# Side-chain replacements in a nanobody against an aminotransferase

The target was an aminotransferase class I/classII large domain-containing protein from a marine sediment metagenome.

Target sequence: MNNYLKDVGTDGLIKKRDKVKALLKARYEKINAELRKIKNSDISVDPNAGGFFVFVNLNPKKFRANDFADHLLKKYKVGVIPIEKPKDNINGIRIAYCSIDLTQITEFVNRIKLALVDY

Starting nanobody, numbered sequentially along the chain: QVQLQESGGGLVQPGGSLRLSCAASGSTSSIRVMGWYRQAPGKQREQVATITRDGETLYADSVKGRFTISRDNAKNTVYLQMNSLKPEDTAVYYCNASYRDSSGTRRESWGQGTQVTVSS

The predicted pose of the binder on its target:
Amino acid sequence: MNNYLKDVGTDGLIKKRDKVKALLKARYEKINAELRKIKNSDISVDPNAGGFFVFVNLNPKKFRANDFADHLLKKYKVGVIPIEKPKDNINGIRIAYCSIDLTQITEFVNRIKLALVDY
Amino acid sequence: QVQLQESGGGLVQPGGSLRLSCAASGSTSSIRVMGWYRQAPGKQREQVATITRDGETLYADSVKGRFTISRDNAKNTVYLQMNSLKPEDTAVYYCNASYRDSSGTRRESWGQGTQVTVSS
Repeated sequence: MNNYLKDVGTDGLIKKRDKVKALLKARYEKINAELRKIKNSDISVDPNAGGFFVFVNLNPKKFRANDFADHLLKKYKVGVIPIEKPKDNINGIRIAYCSIDLTQITEFVNRIKLALVDY
Repeated sequence: QVQLQESGGGLVQPGGSLRLSCAASGSTSSIRVMGWYRQAPGKQREQVATITRDGETLYADSVKGRFTISRDNAKNTVYLQMNSLKPEDTAVYYCNASYRDSSGTRRESWGQGTQVTVSS
């Protein structure tokens, strides 16, 4: 039996790739803009975009990234990836915006904002 | 160190309104965030509305436009104005406050809960 599924043409694959790139760009731009609106001197948004995530630096004198990520998940039901490497002066949270729908980004960031206040 | 006393629950018809109050006592100057959660039978407790000292708010999607949280900093009291109530809003409503204890450790206090029942 020669079960050959008709492949999506090269033009069809390019359209799918371009649609995914546009969605990721829109999500990145929105989450980056919303995060930068947070008025908090103890955080900074890493300006290097170029993947499927955004990184927010946390002041290590006030925040432990691991503890903050746990607090954010347990109280605010928001999942992020904490990165805590004191020897490298890295203390922050990594946000995989590719998994966050555009309509949810404002609420997602607002939850981070509130978690920062009650940490 | 922080104690919370809720009031204002009760029975109301669909479309009606209720206003919940939560008065905080004790080490109230250390409170950072206050809010309301609710738990219906057989369901997990869910966030309803949260407010900071500076007045910034967070609402659950299911209550946006119908519920308003507010605070009176002088009385250390938060309020939940619940309008356009639906049977789905039936739950025990709990007040929550987050604060720092004397050793700097983050703590939360919960009220005893107040029943809200929306039924014809």

Every structure here was modeled, so each effect on binding should be read as a prediction rather than a measurement.

## 1. Position 103

With S103→P in CDR3 of the starting nanobody, predicted binding was stronger. Neither side chain made steady contact with the target. Elsewhere, binder S98 exchanged packing against the target's D118 for a hydrogen bond, and binder R32 stopped packing there. Proline restricts the backbone and may have steadied the loop, although the contacts do not establish this. The variant became the reference.

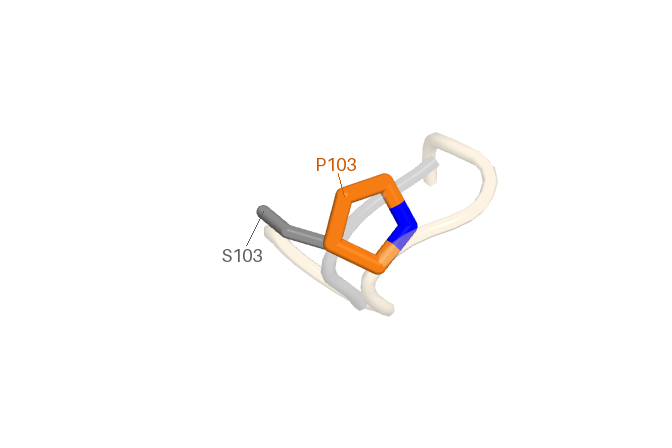
S103→P, with no target residue close enough to draw; in the close-ups, old side chains are gray, new ones orange and target residues blue. Throughout, dashed lines are the polar contacts of just the one model drawn; only those that persist from model to model count as bonds in the text.

## 2. Position 33

V33→R in CDR1 produced a large predicted loss. Valine had packed against V117 and D118 on a target helix, whereas the arginine variant could not be placed reliably. The site probably lacked room for so long a side chain.

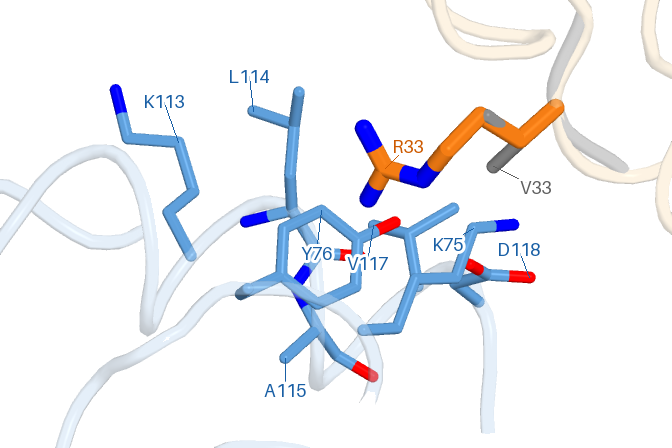
V33→R laid onto the earlier pose, with target residues including K75, L114, V117 and D118.

## 3. Position 52

The CDR2 replacement T52→D was expected to reduce affinity sharply. Threonine had rested on the target's L114 and V117, but aspartate kept only L114, and binder T50 lost its packing there. A carboxylate is costly to strip of water, and this hydrophobic patch presumably offered no compensation.

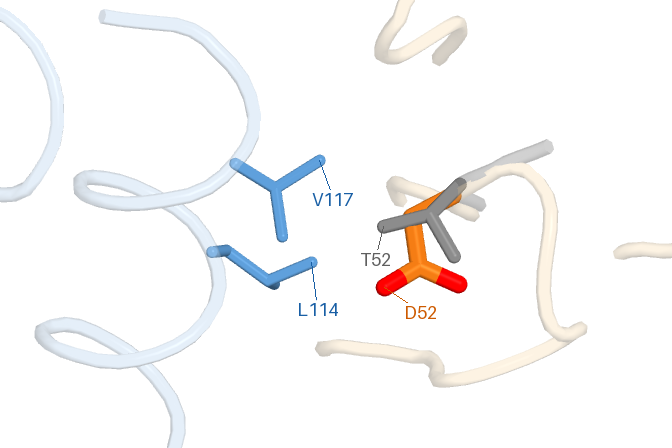
T52→D beside target L114 and V117.

## 4. Position 98

S98→R in CDR3 came out far behind in the prediction. The serine had hydrogen-bonded to the target's D118. Arginine might in principle pair with that acid, but no dependable pose emerged, suggesting that the space suited only a small polar group.

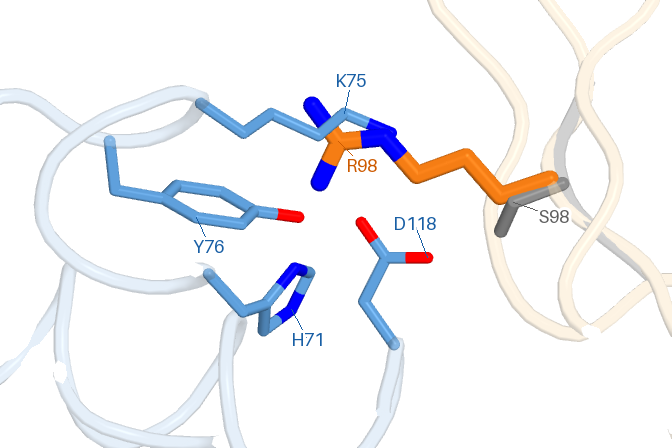
S98→R laid onto the earlier pose, with target H71, K75, Y76 and D118.

## 5. Position 106

R106→K in CDR3 was predicted to destabilize the complex greatly. Although close to the target's like-charged K75, arginine had packed on target D118 and Y119, forming a salt bridge with D118 and a hydrogen bond to its backbone. Lysine kept the Y119 packing and hydrogen-bonded to target H71, but lost D118, as did binder S98. Charge alone was apparently insufficient without arginine's broad guanidinium group.

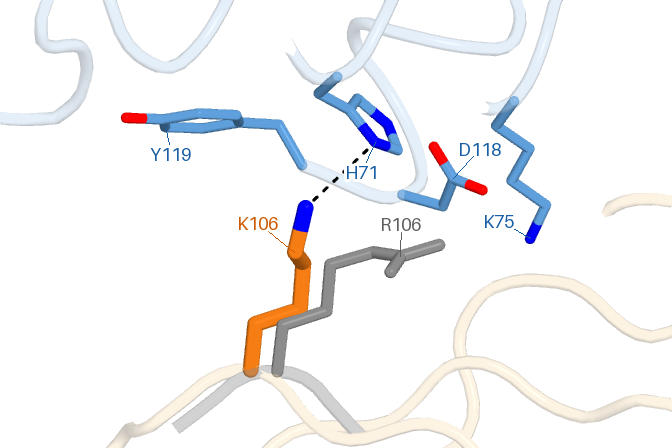
R106→K with target H71, K75, D118 and Y119.

## 6. Positions 59, 98 and 106

Y59→V in CDR2, together with S98→G and R106→N in CDR3, made predicted binding much weaker. Position 59 lost its marginal contact with the target's E107, glycine lost serine's hydrogen bond to target D118, and asparagine merely grazed target H71 and Y119. The nanobody shifted, gaining hydrogen bonds from its Y37 to target K75 and Y76 but losing the salt bridge from its E56 to target K113. Releasing D118 was a plausible cause, though no replacement was isolated.

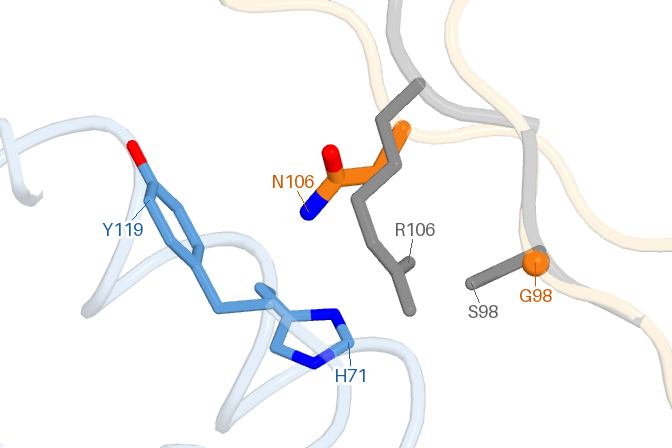
R106→N and S98→G with target H71 and Y119, the old binder laid onto the new pose.

## 7. Position 96

N96→E in CDR3 left predicted binding essentially unchanged. Glutamate formed a salt bridge with the target's K75, which asparagine had only brushed. However, binder S98 and R106 lost their hydrogen bonds to target D118 and its backbone, respectively, perhaps canceling the benefit. The replacement was not retained.

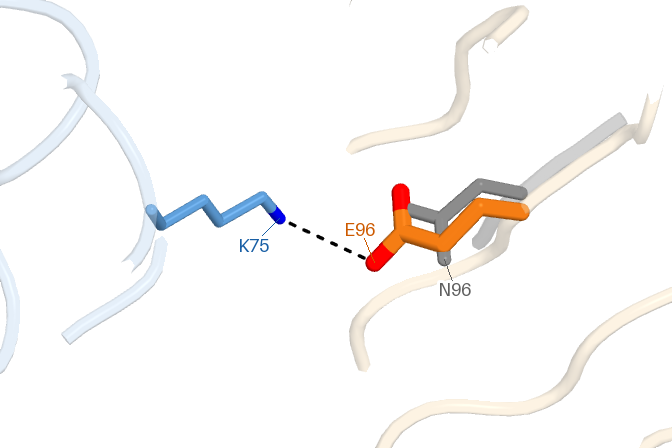
N96→E beside target K75.

## 8. Position 98

A large predicted loss followed S98→D in CDR3. In place of a complex with serine hydrogen-bonded to the target's D118, there was no reliable binding arrangement. Aspartate would set one negative charge beside another. Since arginine had also fared poorly, the position seemed to prefer a small, neutral hydrogen-bond donor.

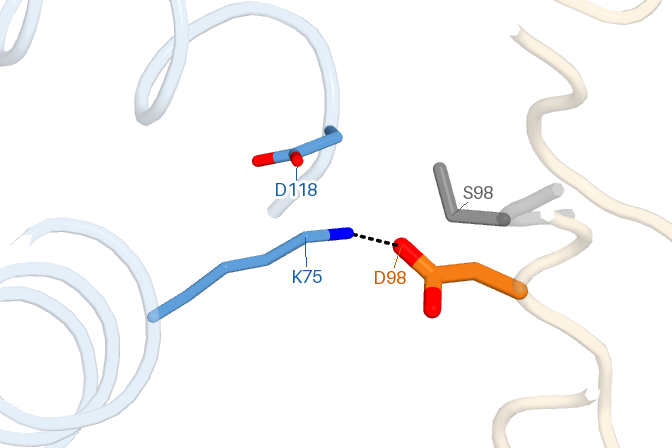
S98→D with target K75 and D118.

## 9. Position 56

E56→L in CDR2 was expected to enhance affinity. Glutamate had packed on the target's K113 and formed a salt bridge with it. Leucine gave up the bridge but covered both K113 and the neighboring L114. Binder R32 also gained packing on target V117 and D118, while binder T57 lost its backbone hydrogen bond to target N110. Burying nonpolar surface was probably worth more here than the ion pair. This variant, carrying P103 and L56, became the reference.

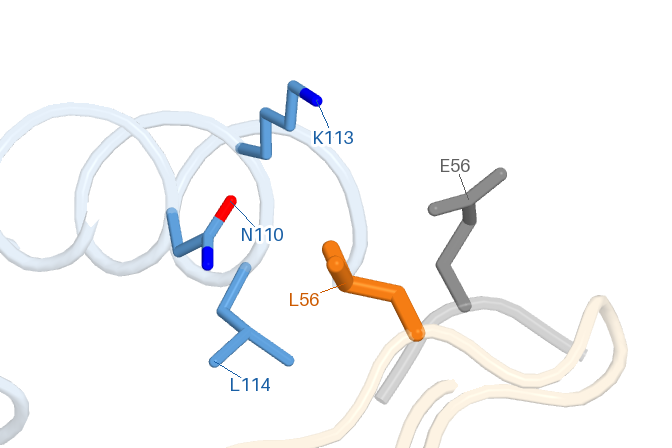
E56→L with target N110, K113 and L114.

## 10. Position 58

Predicted binding was far weaker with L58→R in CDR2. Leucine had packed against the target's E107, R111 and L114. Arginine kept these contacts and formed a salt bridge with E107, but it lay near the positive R111, and framework K64 lost its own bridge to E107. The site appeared to favor a nonpolar side chain over a competing charge.

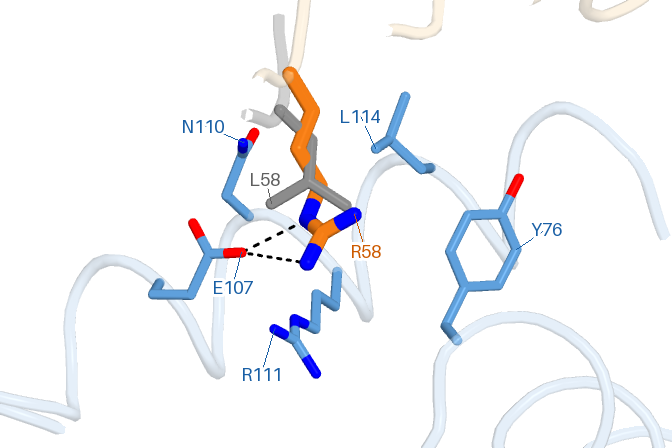
L58→R with target residues including E107, R111 and L114.

## 11. Position 105

T105→D in CDR3 made no appreciable difference to predicted affinity. Neither residue engaged the target steadily, which probably explained why the charge was tolerated. Binder R100 gained packing on target Y119, while binder R106 lost a hydrogen bond to target H71. The reference was kept.

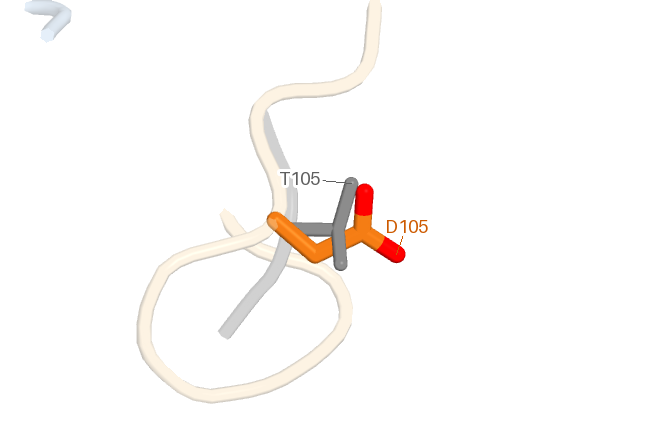
T105→D, with no target residue near enough to draw.

## 12. Positions 32, 56 and 58

R32→K in CDR1, combined with L56→P and L58→M in CDR2, came out far behind in the prediction. Lysine still packed on the target's V117 and D118 but lacked arginine's hydrogen bond to the V117 backbone. Proline kept target K113 and lost L114. Methionine held target R111 and L114 while exchanging E107 for Y76, and the salt bridge from binder K64 to E107 disappeared. Any of these replacements could have contributed.

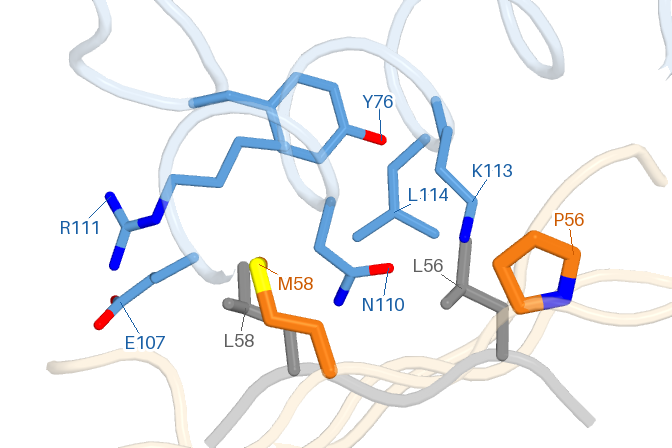
L58→M and L56→P with target residues including Y76, E107, R111, K113 and L114.

## 13. Position 28

With T28→V in CDR1, predicted binding stayed about the same. The two side chains are similar in shape, and neither had a stable target contact, so the hydroxyl seemed dispensable. The replacement was not carried forward.

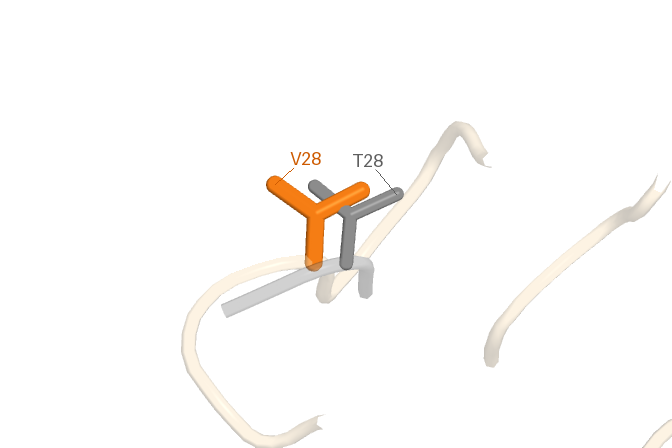
T28→V, with no target residue close enough to show.

## 14. Position 58

L58→Q in CDR2 was expected to reduce affinity, though less severely than arginine. Glutamine stayed on the target's L114 and hydrogen-bonded to E107, but lost leucine's packing on E107 and R111. Binder K64 again lost its salt bridge. Hydrogen bonds gained by binder T57 and S98 did not make up the difference, suggesting that leucine's nonpolar shape mattered more.

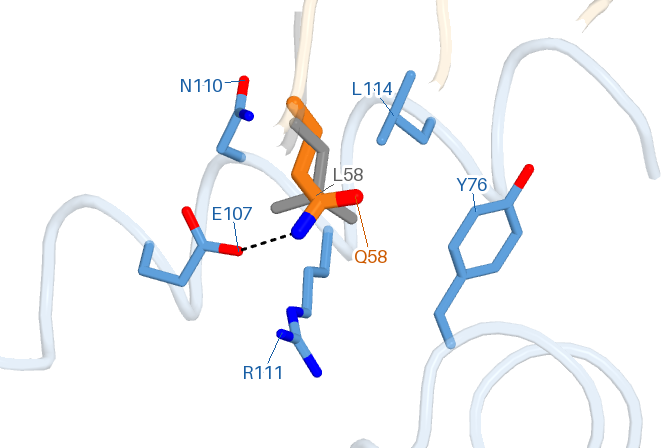
L58→Q with target residues including E107, R111 and L114.

## 15. Positions 52, 59 and 106

T52→R and Y59→W in CDR2, with R106→K in CDR3, were predicted to destabilize the complex severely. In the reference, T52 had packed on target V117, Y59 had skimmed target E107, and R106 had engaged target H71 and Y119. The variant had no trustworthy pose. R106→K had been damaging alone on an earlier reference, and the bulkier CDR2 residues may have added crowding.

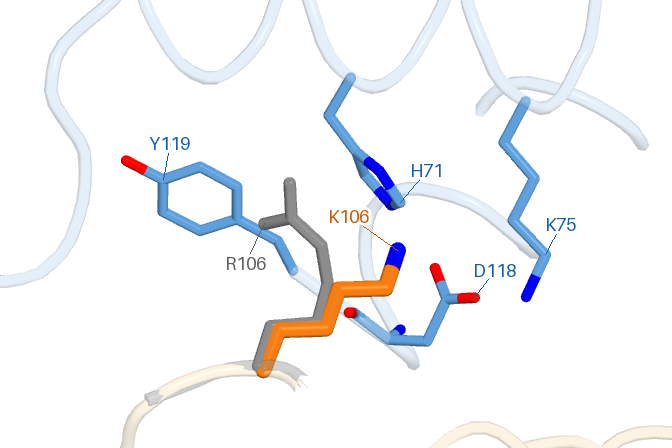
R106→K laid onto the earlier pose, with target H71, K75, D118 and Y119.

## 16. Position 50

T50→S in CDR2 was about neutral in the prediction. Both residues lay at the fringe of the target's L114, so the missing methyl group probably buried little. Binder S98 gained a hydrogen bond to target K75 without evident benefit, and the reference stood.

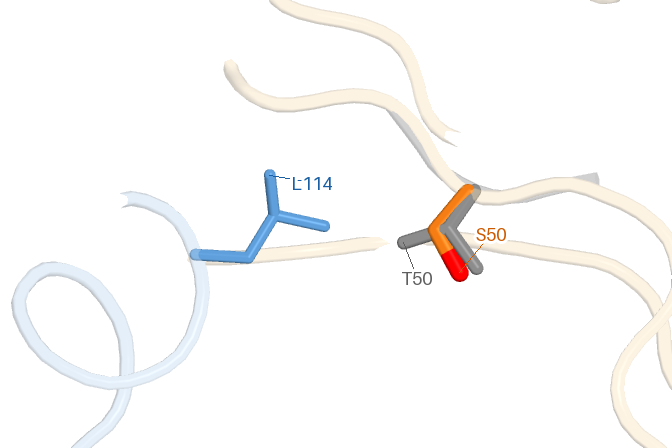
T50→S beside target L114.

## 17. Positions 33, 101 and 105

V33→T in CDR1, with D101→R and T105→D in CDR3, gave a predicted gain. Valine had packed on the target's L114, V117 and D118. Threonine, similar in size, kept only the D118 packing but hydrogen-bonded to target K75 and D118, while binder S98 lost its hydrogen bond to D118. Binder T57 regained its backbone bond to target N110, and binder L58 its packing on target Y76.

Positions 101 and 105 made no steady target contact before or after. T105→D had been neutral alone, but the new hydroxyl at 33 could not be separated from the charge reversal at 101. The variant became the reference.

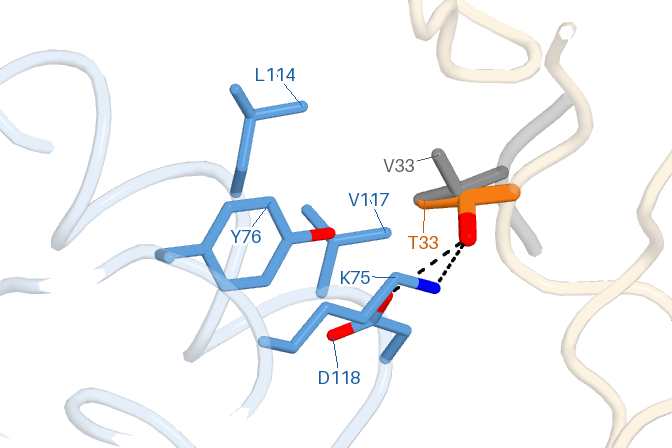
V33→T with target residues including K75, L114, V117 and D118.

## What the predictions favor

The best design carried V33→T, E56→L, D101→R, S103→P and T105→D. Its interface was modeled with confidence, and its predicted binding was far stronger than that of the starting nanobody.

Final nanobody: QVQLQESGGGLVQPGGSLRLSCAASGSTSSIRTMGWYRQAPGKQREQVATITRDGLTLYADSVKGRFTISRDNAKNTVYLQMNSLKPEDTAVYYCNASYRRSPGDRRESWGQGTQVTVSS

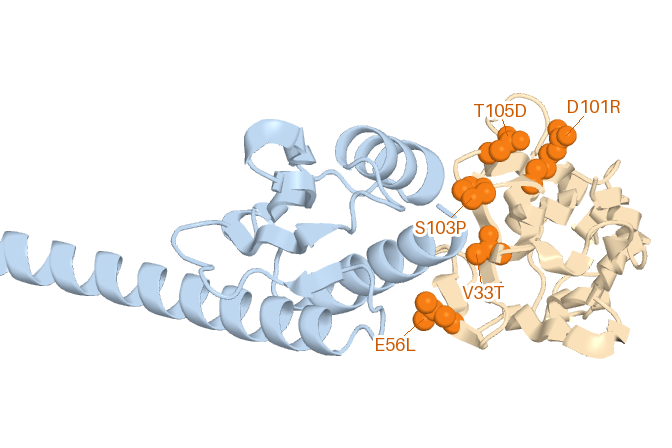
The final complex, with the target pale blue, the binder pale orange and side chains that differ from the start as orange spheres.

Along the target helix from E107 to V117, the predictions favored mostly nonpolar packing from CDR2. Binder L56 covered target K113 and L114, L58 lay against Y76, E107, R111 and L114, and T52 rested on V117. The backbone of binder T57 added a hydrogen bond to target N110.

Around the target's K75 and D118, compact, uncharged side chains were preferred at binder positions 33 and 98, finally threonine and serine. Longer charged residues surrounded them: binder R32 packed on target V117 and D118, R100 bonded to the backbone of target Y119, R106 packed on Y119, and E108 paired with target K75.

The predictions argued against arginine at binder position 33, either charge at 98, aspartate at 52, arginine or glutamine at 58, and lysine at 106. An added salt bridge was not in itself a predicted advantage, and preserving close packing generally appeared to count for more.